# Shaping an antibody Fv against a Methanobrevibacter adhesin

A phenylalanine lay among the strands of this binding site, with small nonpolar residues to one side and a run of charged ones to the other. The target was an adhesin from Methanobrevibacter sp., possibly a single domain of it, and the binder was an antibody Fv. All structures and binding outcomes here came from computation, and none was measured.

Target sequence: MTANSYTGFINTNRLYETIASVASFSFTSGKKYVMQVRGSAEIKIANAEFEVRNEKFEYDAGDDTIYIKTDGVGCTLTILEG

Starting Fv: VH: QVQLVQSGAEVKKPGESVKVSCKASGYTSSVHPLHWVRQAPGQGLEWMGWIVPQFGVIQYNEKFKGRVTITADKSTSTAYMELSSLRSEDTAVYYCARLGSGDEYWGQGTTVTVSS VL: DIQMTQSPSSLSASVGDRVTITCKASQNIDSYLAWYQQKPGKAPKLLISSASSLQSGVPSRFSGSGSGTDFTLTISSLQPEDFATYFCQQDWTGPWTFGQGTKVEIK

Structure prediction before any mutation:
């Protein structure tokens, strides 16, 4: 089952978890997504890492797994296909 | 060492588009964010956006209202910034840069002049 | 967007002077503040990251301080090569924004 969007609170408690598992969301390779974080999180794709804080970014999904790590407080993650 | 080499100066008319290239050499890690920053004559710096070239992660400055498109070609280690619907106030030096976390490299800058 | 306001916009100083430049953010950016030096015709050069972390190869006469909204760059003893324009920049959240710059000129 593939969802077009996700919005939810997540807390990985300082560990990297796949976005697929914590959001129960499947990215489709070749599709574009808008990713938004309310709060703070770190994002990792293979060996690329970057921080996001109350901001959004675009993601052209490929074959690599995308991970998210929150602090102990967690964050709200929104994923919109578009 | 890492070098960012940008395309040459451009002269454009209002309404046209410009596409500036930025080729990385030396250490060509495409997993680090590559930023685009511009500086109008006698003015400060203005951030345009960034891309993680390897993975298609992009953030834009909304000020440009969708006029900017940032892309990358991993096979040539080259990133591009295209600015459309040019106006005279878009006259600036455009820089690509690897910024953040203590590591920092800048391209030499590309002068874009928009005049009638 | 987070506005970054520098003071002063320019100053004149002599070799050996202590120079202080301030930068104020329109909201809390913790310590996500960088300082850059730019000379005419050149790209900016990073001096200080994370408000106070001196970059490798940057002389120890440069120092940064502050957190939250109020930040300071200090040059303890100005040298001839330090005459330049200085910018602060926040990397707390997008869009990343720069101060308007402070030009340090020889007296």
């Amino acid at each position: 089952m593939t969802a077009n969007s996700y919005t939810g609170f997540i807390n990985t408690n300082r560990l990297y978890e796949t976005i697929a598992s914590v959001a129960s969301f499947s990215f489709t390779s070749g599709k574009k997504y808008v990713m938004q974080v309310r709060g703070s999180a770190e994002i990792k794709i293979a060996n690329a890492e970057f921080e996001v804080r109350n901001e959004k970014f675009e993601y052209d999904a490929g074959d690599d797994t995308i991970y998210i790590k929150t602090d102990g407080v967690g964050c709200t993650l929104t994923i919109l296909e578009g | 060492q890492v070098q960012l080499v940008q395309s040459g100066a451009e002269v454009k008319k209002p309404g046209e588009s410009v596409k500036v290239s930025c080729k990385a050499s030396g250490y060509t890690s495409s997993v680090h964010p590559l930023h685009w920053v511009r500086q109008a004559p006698g003015q400060g710096l203005e951030w345009m956006g960034w891309i993680v070239p390897q993975f298609g992660v992009i953030q834009y400055n909304e000020k440009f209202k969708g006029r900017v498109t940032i892309t990358a070609d991993k096979s040539t280690s080259t990133a591009y910034m295209e600015l459309s619907s040019l106006r005279s106030e878009d006259t600036a030096v455009y820089y690509c840069a690897r910024l953040g976390s203590g590591d920092e490299y800048w391209g030499q800058g590309t002068t874009v002049t928009v005049s009638s | 967007d987070i506005q970054m306001t520098q003071s002063p916009s320019s100053l004149s100083a002599s070799v050996g002077d202590r120079v202080t430049i301030t930068c104020k953010a329109s909201q809390n950016i913790d310590s996500y503040l960088a300082w850059y030096q730019q000379k005419p015709g050149k790209a900016p050069k990073l001096l200080i990251s994370s408000a106070s972390s001196l970059q490798s190869g940057v002389p120890s006469r440069f120092s940064g301080s502050g957190s939250g909204t109020d930040f300071t760059l200090t040059i303890s003893s100005l040298q001839p090569e330090d005459f330049a324009t200085y910018f602060c920049q926040q990397d707390w959240t997008g869009p990343w924004t720069f101060g308007q710059g402070t030009k340090v000129e020889i007296k």

Numbering runs sequentially along each chain and follows no antibody scheme. Binder residues are marked heavy-chain or light-chain, and unmarked residues belong to the target. In the starting model, heavy-chain CDR-H2 covered the phenylalanine, F50, and made backbone hydrogen bonds with E58 and D60, while the light chain met E51, R53 and E55. Each step mutated the parent sequence, meaning the best design so far, and was compared with it.

## Step 1: Light-chain G94→S

Light-chain G94, in CDR-L3, hydrogen-bonded through its backbone to the target's E55. With serine there, predicted binding was far weaker, and the parent sequence was retained. The variant could not be placed reliably on the target. Glycine fits tight spaces and unusual backbone angles, and this loop may have needed either property.

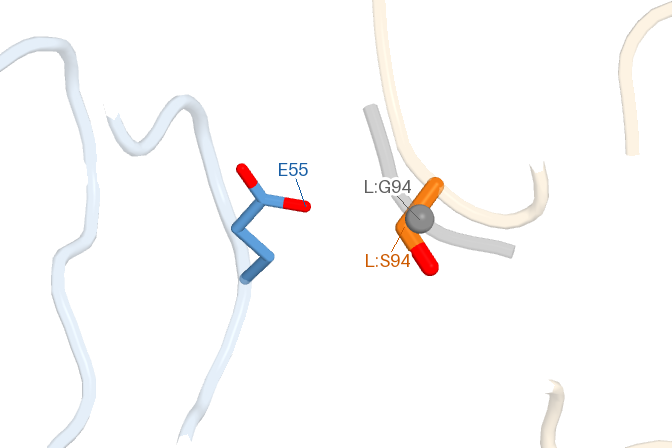
Light-chain G94→S near the target's E55, with the old side chain gray, the new one orange and target residues blue. Dashes in these pictures mark polar contacts in a single prediction; some don't hold up in repeat predictions, and the text doesn't count them.

## Step 2: Heavy-chain F55→L and V57→A

In CDR-H2, heavy-chain F55 rested against I45, A46, A48 and D64, and heavy-chain V57 against F50 and F57. Shrinking both was predicted to be severely damaging, and the pair was discarded. No dependable binding geometry emerged. Too little nonpolar surface may have remained to cover the patch, although neither mutation could be blamed individually.

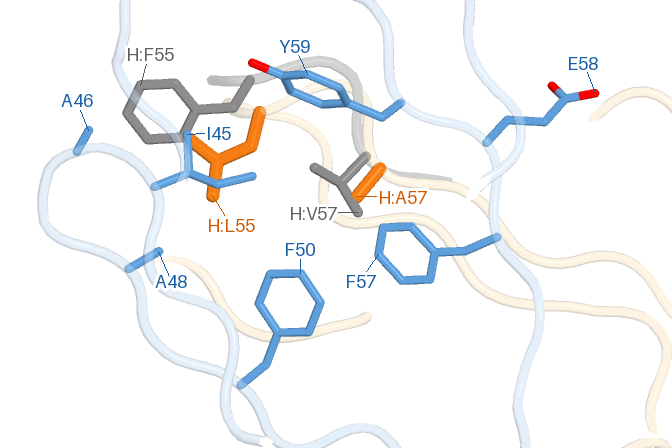
Heavy-chain F55→L and V57→A with the target's I45, A46, A48, F50 and F57 to Y59.

## Step 3: Heavy-chain F55→I

Heavy-chain F55, spanning I45, A46, A48 and D64, was next changed alone. Isoleucine was predicted to improve binding, and the variant became the parent sequence.

The new side chain kept I45 and A48 but let go of A46 and D64, while heavy-chain V31 drew back from N47. These losses did not explain the gain. A compact, β-branched side chain may simply have fitted better than a flat ring.

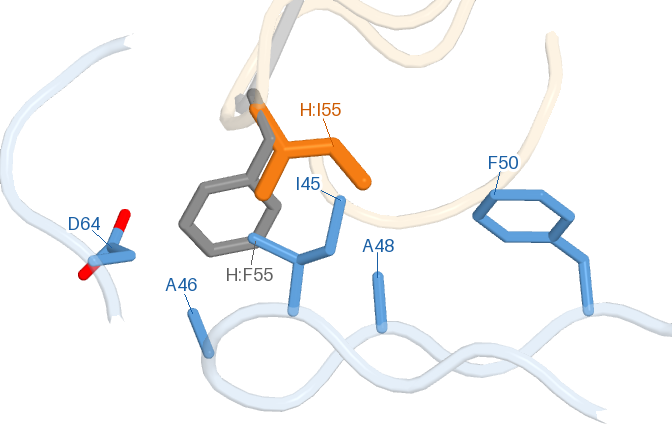
Heavy-chain F55→I with the target's I45, A46, A48, F50 and D64.

## Step 4: Heavy-chain V31→N

Heavy-chain V31, in CDR-H1, now only grazed N47 and A48. Asparagine left predicted binding essentially unchanged and was not adopted. It settled against A48, but the indifference to a polar replacement suggested that little depended on this side chain.

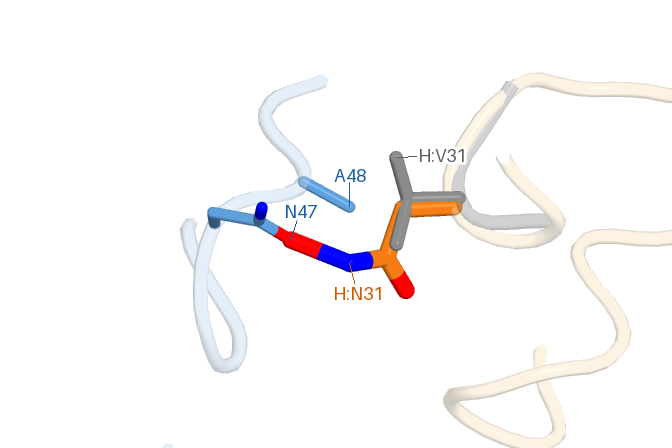
Heavy-chain V31→N beside the target's N47 and A48.

## Step 5: Heavy-chain I58→M and light-chain T93→Y

Heavy-chain I58, in CDR-H2, shared a backbone hydrogen bond with E58. Light-chain T93, in CDR-L3, lay against R53 and hydrogen-bonded to its backbone. The predicted effect of replacing both was strongly negative, so the parent sequence stood.

The modelled complex was too uncertain to interpret. Tyrosine could hardly have reproduced threonine's short-range hydrogen bond, and methionine might have loosened the strand pairing, but the effects were not separated.

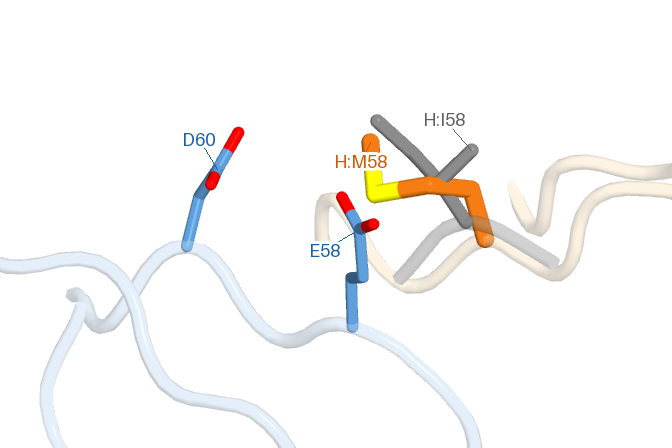
Heavy-chain I58→M with the target's E58 and D60.

## Step 6: Heavy-chain G56→N

Heavy-chain G56, in CDR-H2, formed a backbone hydrogen bond with D60. Asparagine was predicted to be tolerated, without an advantage, and was not carried forward.

The bond survived, and the new side chain leaned on D60. Heavy-chain V31 also regained N47, and heavy-chain V57 reached Y59. Asparagine can adopt many of glycine's turn conformations, which probably preserved the loop.

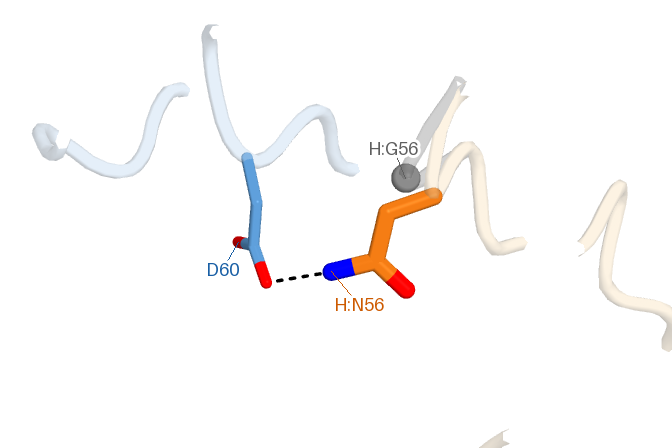
Heavy-chain G56→N next to the target's D60.

## Step 7: Heavy-chain V52→I

Heavy-chain V52, in CDR-H2, made only marginal contact with A48. Lengthening it to isoleucine was predicted to strengthen binding, and the mutation joined the parent sequence. The side chain now reached F50, so the extra carbon plausibly filled a gap in the hydrophobic part of the interface.

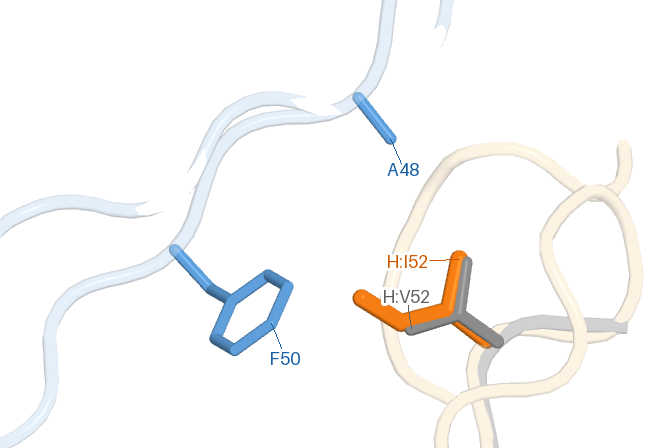
Heavy-chain V52→I with the target's A48 and F50.

## Step 8: Heavy-chain I58→Y and Q59→I

Heavy-chain I58 paired with the backbone of E58, while heavy-chain Q59 hydrogen-bonded to E55 and the backbone of K56. Together, the mutations were predicted to impair binding and were rejected.

Tyrosine kept the backbone bond, lay along E58 and D60, and hydrogen-bonded to D60. Isoleucine touched F57 but could not make glutamine's polar bonds, and light-chain Y32 lost its bond to E51. The polar losses may have outweighed the additions, though neither mutation was tested alone.

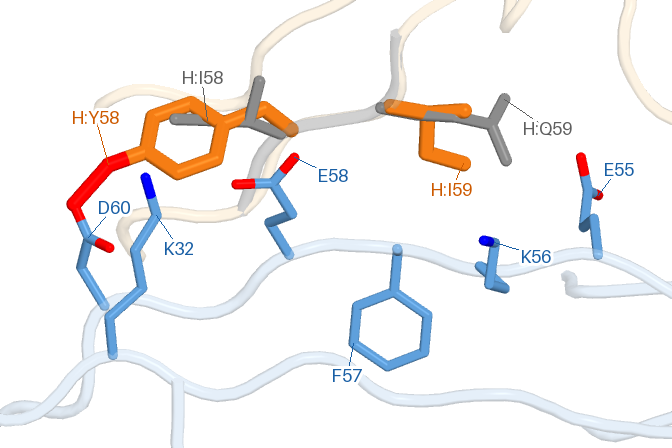
Heavy-chain I58→Y and Q59→I with the target's K32, E55 to E58, and D60.

## Step 9: Heavy-chain G56→N and light-chain W92→Y

Heavy-chain G56 bonded to the backbone of D60. Light-chain W92, in CDR-L3, lay against R53 and held it with a backbone hydrogen bond. The predicted effect of the pair was neutral, leaving the parent sequence in place.

Asparagine behaved much as before, and tyrosine preserved the interactions with R53, suggesting that either aromatic ring could accompany the arginine. Light-chain D91 gained a backbone bond to R53, while light-chain T93 lost its packing there and bonded to the backbone of N54.

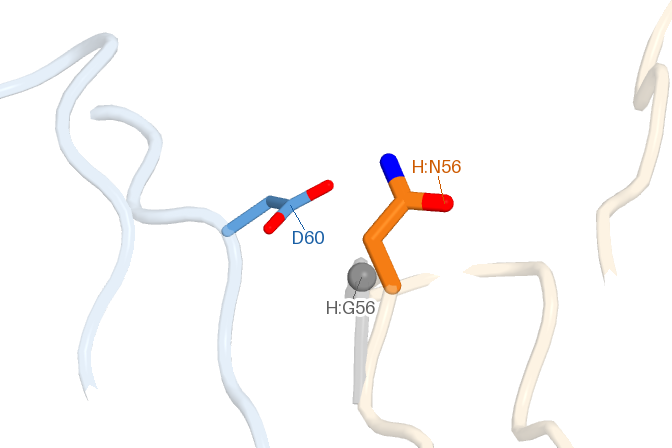
Heavy-chain G56→N and the target's D60.

## Step 10: Heavy-chain I52→P

Heavy-chain I52 sat against F50. Proline was predicted to weaken binding sharply and was dropped. No trustworthy complex was obtained. Proline lacks a backbone NH and restricts the chain, so it may have distorted CDR-H2, especially as heavy-chain P53 followed immediately.

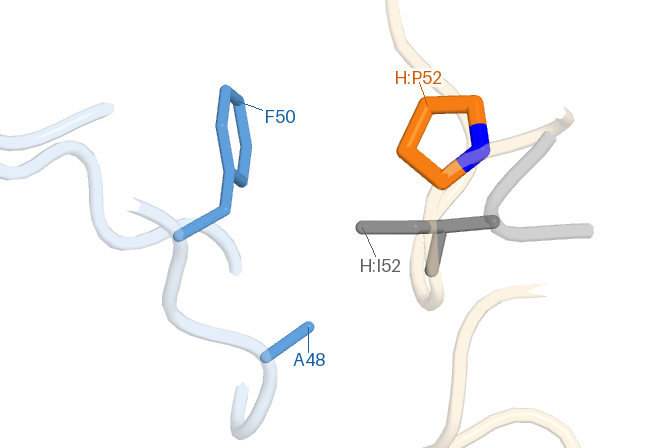
Heavy-chain I52→P, laid onto the earlier design's pose, with the target's A48 and F50.

## Step 11: Heavy-chain W50→R

Heavy-chain W50, in CDR-H2, also pressed against the target's F50. Predicted binding was weaker with arginine, so tryptophan stayed.

Arginine merely brushed F50 and E51, forming no salt bridge with the glutamate, and heavy-chain E62 lost its salt bridge to K56. A flexible, charged side chain was probably a poor substitute for a broad aromatic face.

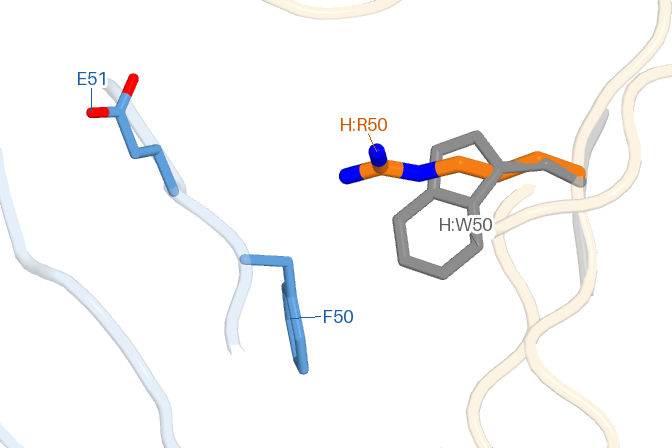
Heavy-chain W50→R with the target's F50 and E51.

## Step 12: Heavy-chain I52→M

Heavy-chain I52, the neighbor of F50, was next replaced with methionine. Predicted binding was about the same, and isoleucine was retained. Methionine contacted A48 instead of F50, which suggested that sufficient nonpolar bulk mattered more here than the particular partner.

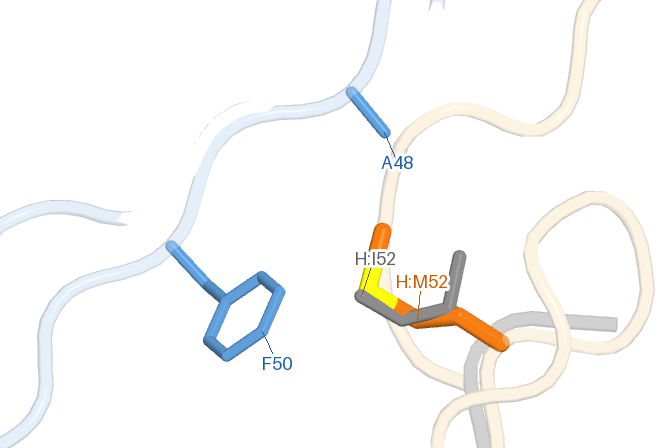
Heavy-chain I52→M between the target's A48 and F50.

## Step 13: Heavy-chain V31→D and light-chain W96→R

In the current parent sequence, heavy-chain V31 touched N47 and A48, whereas light-chain W96, in CDR-L3, had no consistent target contact. The combination was predicted to be advantageous, and both mutations were carried forward.

Aspartate kept valine's contacts, arginine formed a salt bridge with E55, and heavy-chain V57 reached Y59. Pairing a positive charge with that glutamate offered a plausible explanation, but no variant isolated the arginine.

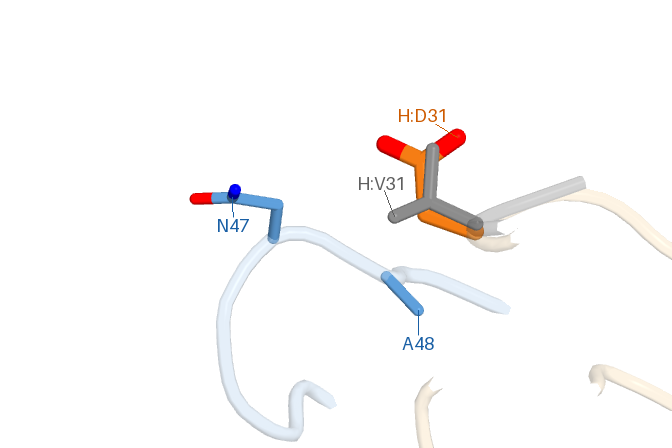
Heavy-chain V31→D with the target's N47 and A48.

## Step 14: Heavy-chain I55→L and G56→W

Heavy-chain I55 by now contacted I45, A48 and F50, and heavy-chain G56 still bonded to the backbone of D60. Predicted binding became much weaker, and neither mutation was kept.

Leucine retained only I45. Tryptophan lay against D60, but the backbone bond was gone, and light-chain T93 no longer packed against R53. Heavy-chain I52 picked up A48. Leucine's different branching, tryptophan's bulk or both may have displaced the loop tip.

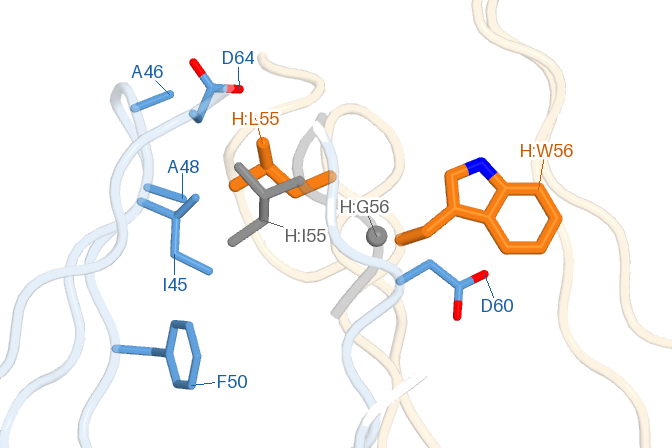
Heavy-chain I55→L and G56→W with the target's I45, A46, A48, F50, D60 and D64.

## Step 15: Heavy-chain I55→F

Heavy-chain I55, against I45, A48 and F50, was returned to phenylalanine. The reversal was predicted to weaken binding, so isoleucine remained.

The ring recovered A46 and D64 but missed F50. Heavy-chain D31 traded its contact with A48 for a hydrogen bond to N47, heavy-chain I52 gained A48, and heavy-chain V57 lost Y59. As in step 3, a compact fit appeared to matter more than a wide reach.

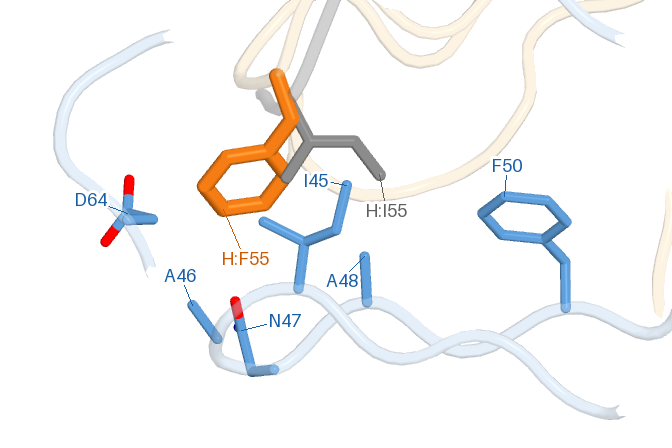
Heavy-chain I55→F with the target's I45 to A48, F50 and D64.

## Step 16: Heavy-chain D31→R

Heavy-chain D31 rested on N47 and A48. Reversing its charge made no appreciable difference to predicted binding, and the parent sequence was kept.

Arginine touched the same residues. Heavy-chain Q54 gained a hydrogen bond to N47, while heavy-chain V57 and light-chain T93 lost their packing against Y59 and R53, respectively. This indifference to charge pointed toward light-chain R96 as the source of the step 13 gain, without proving it.

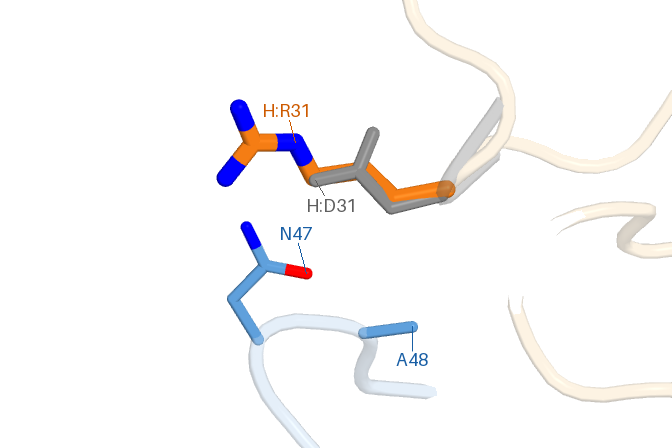
Heavy-chain D31→R beside the target's N47 and A48.

## The resulting design

The best design came from step 13 and carried heavy-chain V31→D, V52→I and F55→I with light-chain W96→R. Its predicted binding was far stronger than that of the starting Fv, and its interface was modelled with confidence.

Final Fv: VH: QVQLVQSGAEVKKPGESVKVSCKASGYTSSDHPLHWVRQAPGQGLEWMGWIIPQIGVIQYNEKFKGRVTITADKSTSTAYMELSSLRSEDTAVYYCARLGSGDEYWGQGTTVTVSS VL: DIQMTQSPSSLSASVGDRVTITCKASQNIDSYLAWYQQKPGKAPKLLISSASSLQSGVPSRFSGSGSGTDFTLTISSLQPEDFATYFCQQDWTGPRTFGQGTKVEIK

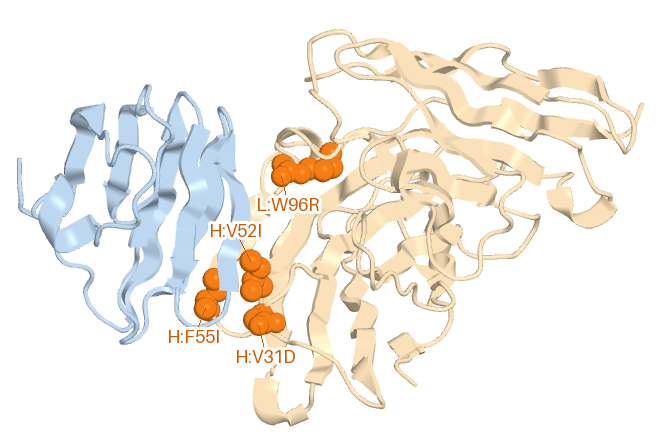
The whole final complex, with the target pale blue, the binder pale orange and the side chains that differ from the start as orange spheres.

## What the target asked of a binder

Over the target's I45, A48, F50 and F57, the predictions favored closely fitted hydrophobic side chains: tryptophan at heavy-chain 50, isoleucine or methionine at heavy-chain 52, and isoleucine at heavy-chain 55. Heavy-chain V57 completed this cover, and the backbones of heavy-chain 56 and 58 paired with D60 and E58, with glycine or asparagine acceptable at the former.

Along the charged stretch, the favored design supplied polar partners. Heavy-chain Q59 and light-chain G94 and R96 met E55, heavy-chain E62 met K56, and light-chain Y32, T93 and an aromatic residue at light-chain 92 surrounded R53. Heavy-chain 31 accepted varied chemistry.

The predictions disfavored serine at light-chain 94, arginine at heavy-chain 50, proline at heavy-chain 52 and phenylalanine at heavy-chain 55. Paired mutations that thinned the hydrophobic cover, enlarged heavy-chain 56 to tryptophan, or replaced heavy-chain Q59 or light-chain T93 also fared poorly, although their individual effects remained unresolved.